# Reading the interface of a minibinder for an SCP2 protein

The surface this binder covers is a patch of helices and adjoining loops on an SCP2 sterol-binding domain-containing protein from Bacillales. It mixes nonpolar side chains, including phenylalanine, methionine and leucine, with polar and charged ones. The binder is a helical miniprotein of 94 residues.

Target sequence: MTKAISVDEIFQLVEKALKDNPKPVQDLNVVYQFDLSGDDGGTYQLHLNNGTAKVEKGASAKADCILQMSVDNFKELLLGNLSGTAAFMTGKLKVKGNIGLALKLENILRQYDPSQYLS

Starting binder sequence: GEEEIKKKSLKAIKKMKKEMYKFLKKNGLDSEEMIDFVDAIDEIDIYQAFMELRNKMSDKELKKFLNEKIEQFKDDLQVVLLAKLYLYLIKVVN

A model of the two together, with the target as the first chain:
Amino acid sequence: MTKAISVDEIFQLVEKALKDNPKPVQDLNVVYQFDLSGDDGGTYQLHLNNGTAKVEKGASAKADCILQMSVDNFKELLLGNLSGTAAFMTGKLKVKGNIGLALKLENILRQYDPSQYLS
Amino acid sequence: GEEEIKKKSLKAIKKMKKEMYKFLKKNGLDSEEMIDFVDAIDEIDIYQAFMELRNKMSDKELKKFLNEKIEQFKDDLQVVLLAKLYLYLIKVVN
């Protein structure tokens, strides 16, 4: 088993986590876009539709909230080692669109234990 | 100690959220988007972020940084309100 998890694998785990417990996203109809810079980077969209979650690579749909950060910072955020709002204030995370949706996403992600998915 | 700072901070964040709602209503800025923004401010998330910032910066550096954010983004009310919340927290814990 490799020691490094790819961004593609991370988003597969995000889909699995949301499928296992859709309650935090049951009333959301939002497209989040992640512009991840650095090695293993890329553009991903998380489509939330009334409790369903689908990740698509690329930017084919209009996003309601665009989150721009490095792959390394993205991984630290998901592990709970980097606060999203602190990253935003320090410039490690740039948000385009509705900042309230970014806050909602952090609230959603906090409801899942990353050690169950990323360890 | 840290437990007392946490209690003061959480109380202050709750108070500031109430002041944000009042400010928005008083100034006719209480759009659905702005109300949703204030609703999404979570006390625990803000406290955690505040402590991370204070671990990385002195309070003097953080005040300077936050004031620069307010000036740079003066036309973005969401950014201004968040920066003012953190400035208030620095005041409360000192």

Every complex described here is a computed model, and every binding outcome is a prediction drawn from such models. Each mutant is made from the working design, the best binder so far, and compared with it. Mutations are always in the binder.

## Ala40Val and Lys69Asn

What happens with a larger side chain in helix 2, Ala40Val, and a shorter, neutral one in helix 4, Lys69Asn?

Prediction: The mutant ranks worse. In the starting design, Ala40 rests against target Leu103 and Lys104, and Lys69 against target Met89. The mutant cannot be placed reliably on the target, and either mutation could be responsible.

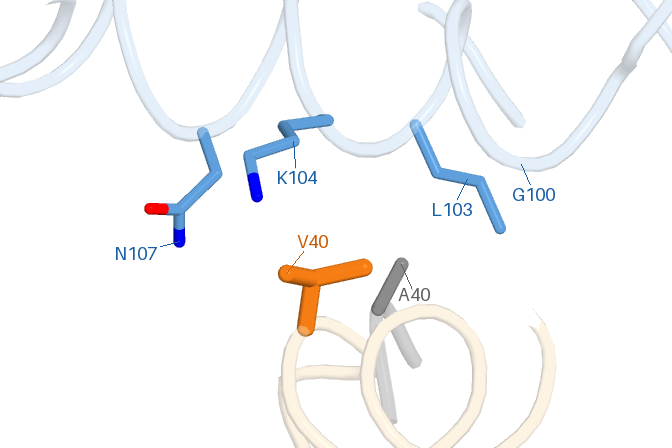
Ala40Val beside target Leu103 and Lys104, with the old side chain in gray, the new one in orange and target residues in blue. These views use one predicted model apiece and draw its polar contacts as dashes; a bond that most other predictions lack is treated as absent in the text.

## Ala49Pro and Lys69Met

How does the binder fare with Ala49Pro in helix 3 and Lys69Met in helix 4?

Prediction: It is a poorer predicted binder. Ala49 sits against target Thr85 and Ala86, and Lys69 against target Met89, but their replacements have no dependable modeled position. Proline may distort helix 3, although its effect cannot be separated from the methionine's.

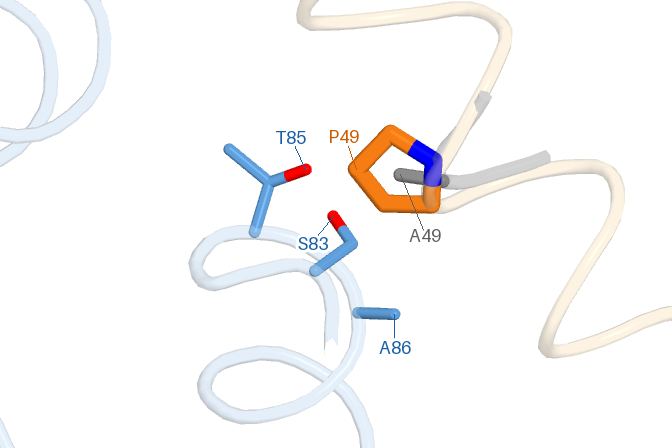
Ala49Pro overlaid on the earlier design's pose, near target Ser83, Thr85 and Ala86.

## Asp42Asn

Does removing a negative charge from a loop, with Asp42Asn, make a difference?

Prediction: The mutant ranks better and becomes the working design. Asp42 only grazes target Asn107 and Arg110, and Asn42 keeps just a faint contact with that asparagine. These contacts do not explain the gain.

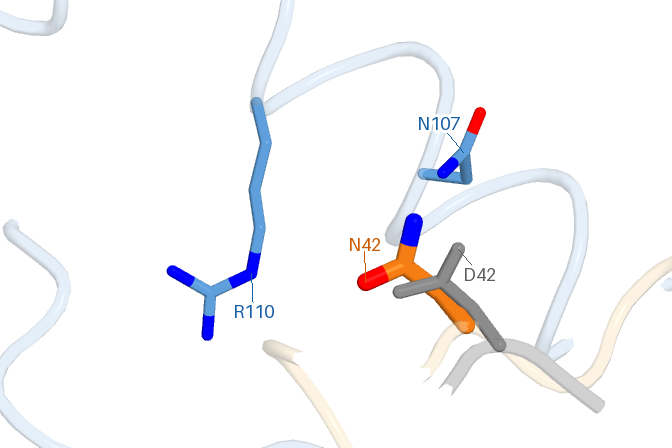
Asp42Asn with target Asn107 and Arg110.

## Ala83Asn

What follows when Ala83Asn puts a polar amide into helix 5?

Prediction: The mutation is predicted to destabilize the complex greatly. Ala83 lies at the fringe of target Met89, and with asparagine no trustworthy binding arrangement emerges. A larger, polar group may fit poorly beside the methionine, or may disturb the binder's own packing.

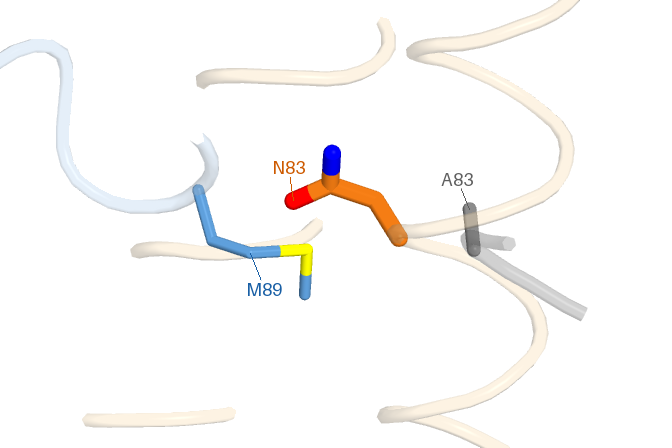
Ala83Asn near target Met89.

## Leu66Arg

How does helix 4 respond to the positive charge of Leu66Arg?

Prediction: This mutant ranks far worse. Leu66 makes only glancing contact with target Met89, yet arginine leaves the binder's placement uncertain. The leucine probably belongs to a nonpolar environment where a water-loving side chain is costly.

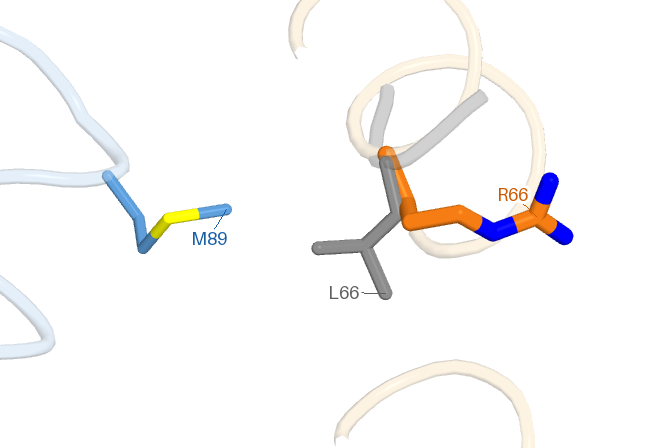
Leu66Arg near target Met89.

## Phe37Gln

What comes of trading an aromatic ring in helix 2 for an amide, with Phe37Gln?

Prediction: The result is a much poorer predicted binder. Phe37 lies across target Gly100 and Leu103, while the mutant has no reliable docked arrangement. Glycine's lack of a side chain leaves room for a flat ring, and glutamine is likely too polar and flexible to cover that surface well.

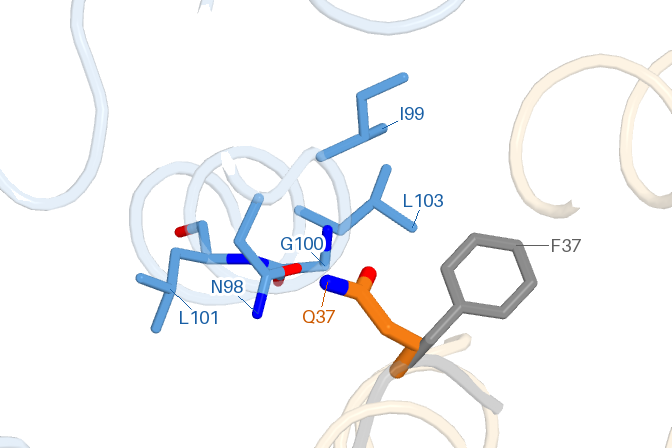
Phe37Gln overlaid on the earlier design's pose, with target residues including Gly100 and Leu103.

## Glu33Gln and Phe65Leu

Where does a mutant with Glu33Gln in helix 2 and Phe65Leu in helix 4 rank?

Prediction: It ranks far better, and both mutations join Asp42Asn in the working design. Gln33 stays against target Asn98 without the hydrogen bond Glu33 made. Leu65, like the phenylalanine, meets target Met89 and Thr90. Elsewhere, binder Leu53 and Leu66 now press on target Met89, and binder Lys69 on target Phe88. The smaller leucine may let its neighbors settle closer, but neither mutation is tested alone.

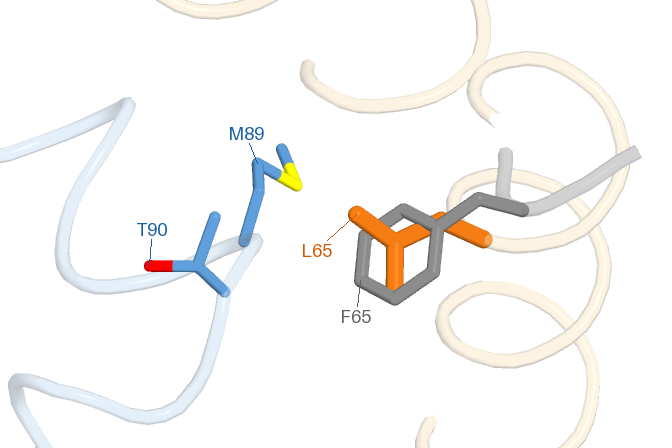
Phe65Leu with target Met89 and Thr90.

## Ile41Lys and Lys56Met

What if Ile41Lys adds a charge to a loop while Lys56Met removes one from helix 3?

Prediction: Together they are predicted to destabilize the complex severely. Residue 41 skims target Leu103 before and after. Met56 removes a positive charge near target Lys92 but makes little contact. Binder Ala49 gains contact with target Thr85, while binder Tyr86 loses its hydrogen bond to it. Losing the isoleucine could upset the binder's internal packing, though the pair leaves the cause open.

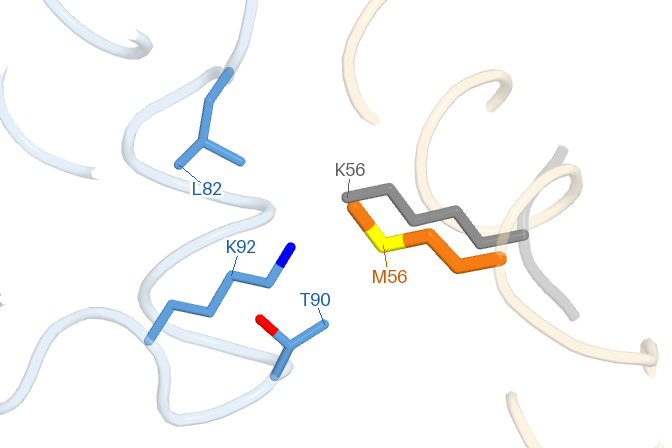
Lys56Met with target Leu82, Thr90 and Lys92.

## Leu66Ser

How does a small polar side chain do in helix 4, with Leu66Ser?

Prediction: The mutant ranks far worse. Leu66 now sits firmly against target Met89, and the serine version yields no convincing complex. Since both long arginine and short serine fare badly, the position appears to need a nonpolar side chain.

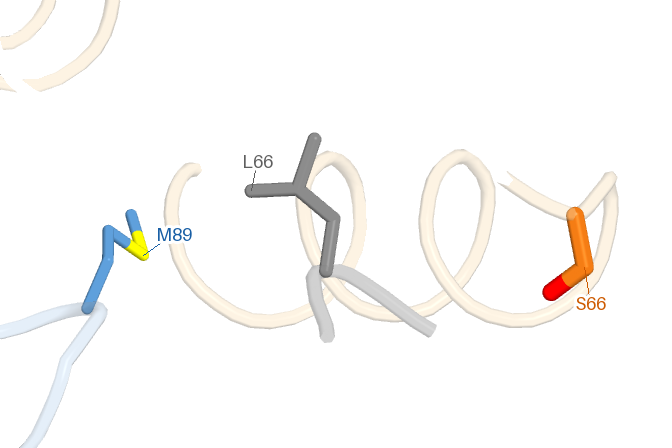
Leu66Ser overlaid on the earlier design's pose, beside target Met89.

## Asp45Leu

What is the effect of Asp45Leu, which swaps an acid for a hydrocarbon in helix 3?

Prediction: The mutant is a better predicted binder, so the working design takes on Leu45. Asp45 forms a salt bridge with target Arg110 but also lies near the negative charge of target Glu106. Leucine gives up the bridge and nestles against target Glu106, Asn107 and Arg110. Relief of repulsion, plus contact with the carbon portions of these side chains, plausibly outweighs the lost attraction.

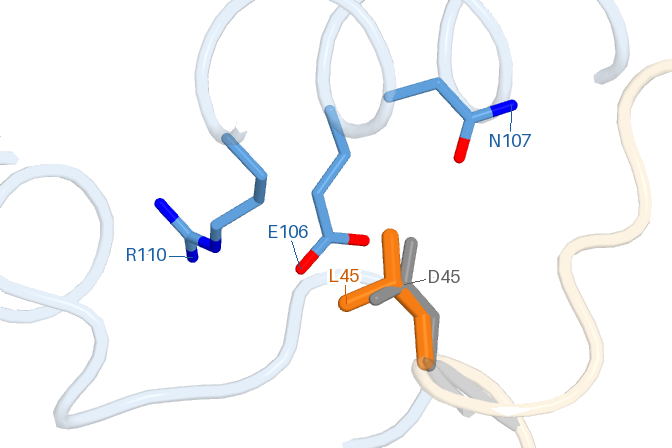
Asp45Leu with target Glu106, Asn107 and Arg110.

## Gln78Phe

What does an aromatic ring do in helix 5, with Gln78Phe?

Prediction: It is predicted to destabilize the complex. Gln78 hydrogen-bonds to target Asn98 and to the backbone of target Ile99 and Gly100. Phenylalanine leans on target Asn98 and Ile99 without those bonds. Binder Leu82 gains contact with target Thr85, but binder Phe37 comes away from target Gly100, suggesting that the bulky ring disturbs the neighboring fit.

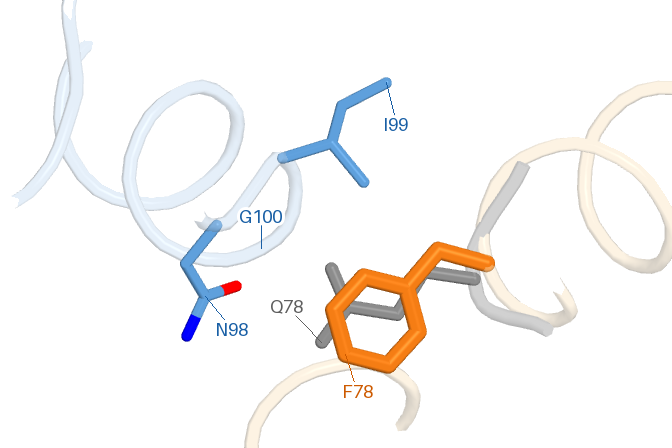
Gln78Phe with target Asn98, Ile99 and Gly100.

## Lys56Leu

Does it matter if Lys56Leu takes a positive charge off helix 3?

Prediction: The ranking is about the same, and the working design keeps Lys56. Leucine removes the like-charge pairing with target Lys92 but hardly reaches target Thr90. Meanwhile, binder Leu65 loses contact with target Thr90, and binder Lys69 with target Phe88. These losses may offset any electrostatic relief.

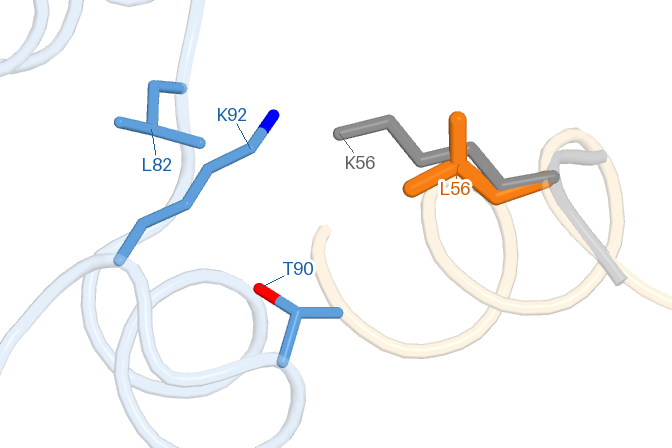
Lys56Leu with target Leu82, Thr90 and Lys92.

## Glu52Arg and Leu53Ile

How do the adjacent helix 3 mutations Glu52Arg and Leu53Ile play out?

Prediction: The pair ranks worse. Glu52 lies along target Leu82, Ser83 and Ala86 and hydrogen-bonds to the serine's backbone, whereas Arg52 bonds to the backbone of target Gly80. Ile53 keeps the leucine's contact with target Ala86 but misses target Met89. Binder Ile46 gains target Thr85, while binder Leu65 and Phe73 lose target Thr90 and Phe88, respectively. Either mutation may loosen the fit.

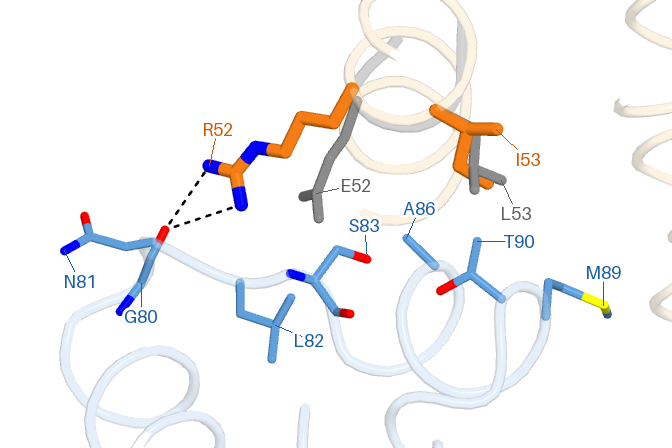
Glu52Arg and Leu53Ile with target residues including Gly80, Ser83, Ala86 and Met89.

## Gln33Glu and Phe73Tyr

What happens when Gln33Glu restores an acid to helix 2 and Phe73Tyr adds a hydroxyl to helix 4?

Prediction: Predicted binding is essentially unchanged, and neither mutation is kept. Glu33 regains a hydrogen bond to target Asn98, and Tyr73 meets target Phe88 as the phenylalanine does. An added hydrogen bond need not help, perhaps because it replaces bonds to water.

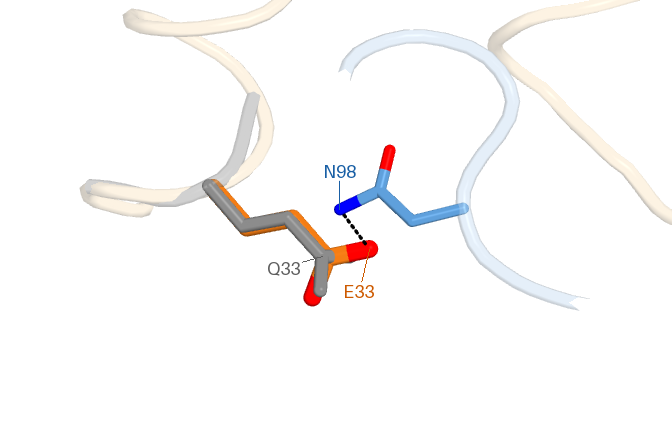
Gln33Glu beside target Asn98.

## Met57Thr and Phe73Trp

Where do Met57Thr in a loop and Phe73Trp in helix 4 leave the binder?

Prediction: They make it a far poorer predicted binder. Met57 just brushes target Thr90, and Phe73 rests on target Phe88; the mutant's contacts are too uncertain to read. Tryptophan may be too large, or threonine may remove support within the binder.

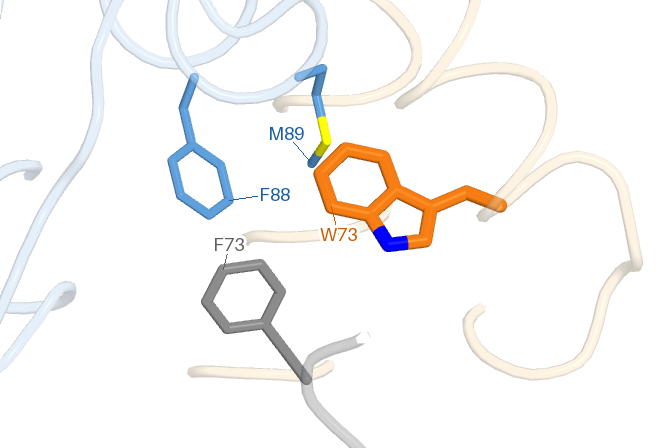
Phe73Trp overlaid on the earlier design's pose, with target Phe88 and Met89.

## Lys69Phe and Gln78Tyr

What results from placing rings in helices 4 and 5, through Lys69Phe and Gln78Tyr?

Prediction: This mutant ranks worse. Phe69 preserves contact with target Phe88 and Met89 but lacks the lysine's hydrogen bond to the Phe88 backbone. Tyr78 touches target Ile99 without the glutamine's hydrogen bonds. Binder Leu65 leaves target Met89 and Thr90, and binder Phe37 again leaves target Gly100. The echo of Gln78Phe suggests crowding, though either ring could contribute.

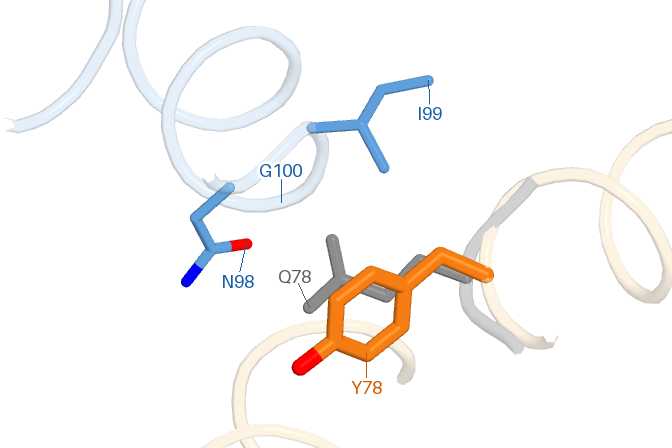
Gln78Tyr with target Asn98, Ile99 and Gly100.

## Gln33Glu and Lys69Arg

How does Gln33Glu do alongside the charge-preserving Lys69Arg?

Prediction: The mutant ranks about level with the working design, which stays as it is. Residue 33 remains against target Asn98. Arg69 hydrogen-bonds to the backbone of target Met89 as well as Phe88, but no longer lies against the latter. Binder Leu53 and Leu65 lose contact with target Met89, so gains and losses may cancel.

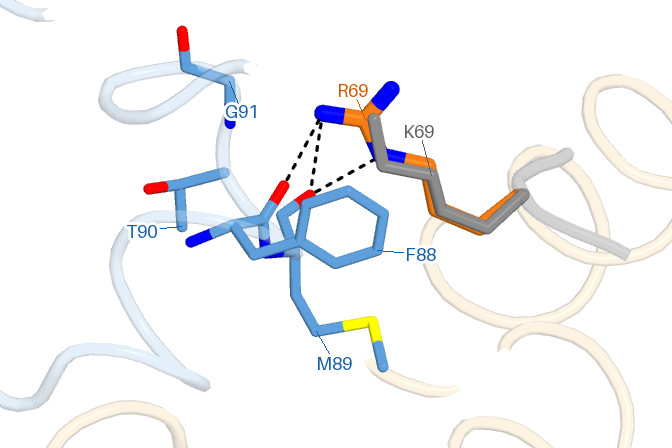
Lys69Arg with target Phe88, Met89, Thr90 and Gly91.

## Gln48Asp

Does a new negative charge in helix 3, from Gln48Asp, shift the ranking?

Prediction: The mutant is a comparable predicted binder and is not carried forward. Neither side chain engages the target consistently, which probably explains the tolerance, even though binder Ala40 loses contact with target Leu103.

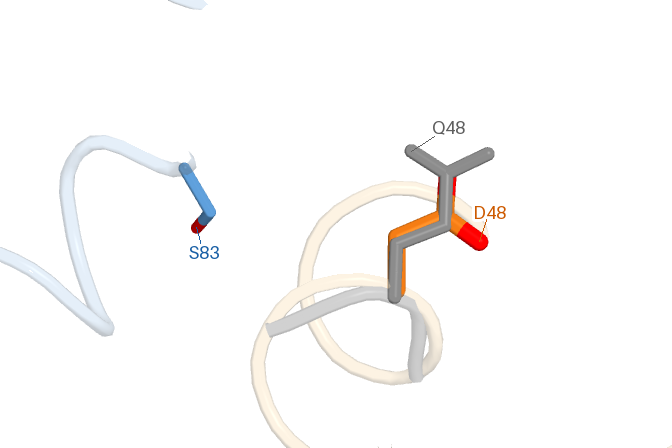
Gln48Asp with target Ser83.

## Gln78Pro

What does proline do in helix 5, with Gln78Pro?

Prediction: The mutant ranks about the same, and Gln78 stays. Proline gives up the hydrogen bonds to target Asn98, Ile99 and Gly100 and scarcely meets the isoleucine, while binder Leu53 loses target Met89. Those bonds therefore seem dispensable, making bulk the likelier problem with aromatic residues here.

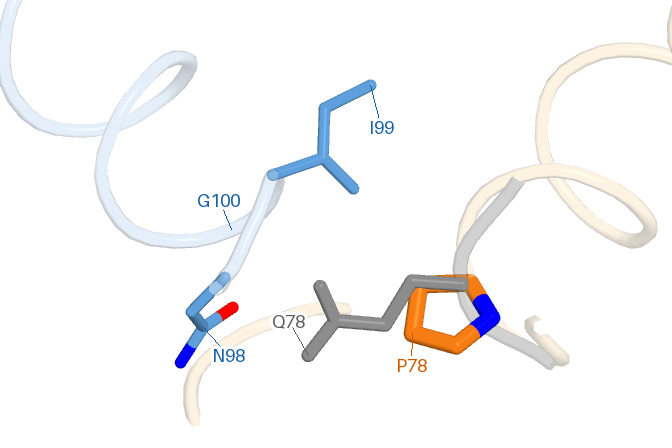
Gln78Pro with target Asn98, Ile99 and Gly100.

## The design with Glu33Gln, Asp42Asn, Asp45Leu and Phe65Leu

The best design overall carries these four mutations. It ranks far better than the start, and its interface is modeled with confidence.

Final binder sequence: GEEEIKKKSLKAIKKMKKEMYKFLKKNGLDSEQMIDFVDAINEILIYQAFMELRNKMSDKELKKLLNEKIEQFKDDLQVVLLAKLYLYLIKVVN

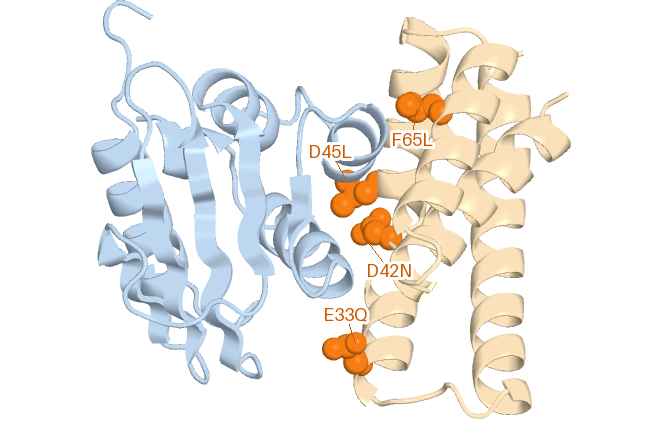
The whole final complex, with the target in pale blue, the binder in pale orange and side chains that differ from the start as orange spheres.

## What this target wants from a binder

The predictions favor nonpolar cover around target Phe88 and Met89, supplied by binder Leu53, Leu65, Leu66, Phe73, Val79 and Leu82, along with Tyr86 and the carbon chain of Lys69. They also favor phenylalanine at binder position 37, over target Gly100 and Leu103. Leu65 and Gln33 bring a large gain as a pair, though mutants that restore Glu33 alongside another change rank about the same.

Near target Glu106, Asn107 and Arg110, neutral side chains are preferred to aspartate: leucine at binder position 45 and asparagine at 42. Binder position 78 accepts glutamine or proline better than an aromatic ring, while positions 48 and 56 show some freedom.

The clearest things to avoid are polar or charged replacements for binder Phe37, Leu66 and Ala83. Keeping binder Ala40, Ile41, Ala49, Glu52, Leu53 and Met57, and avoiding tryptophan at 73, is also prudent, although the predictions behind that advice come only from paired mutations.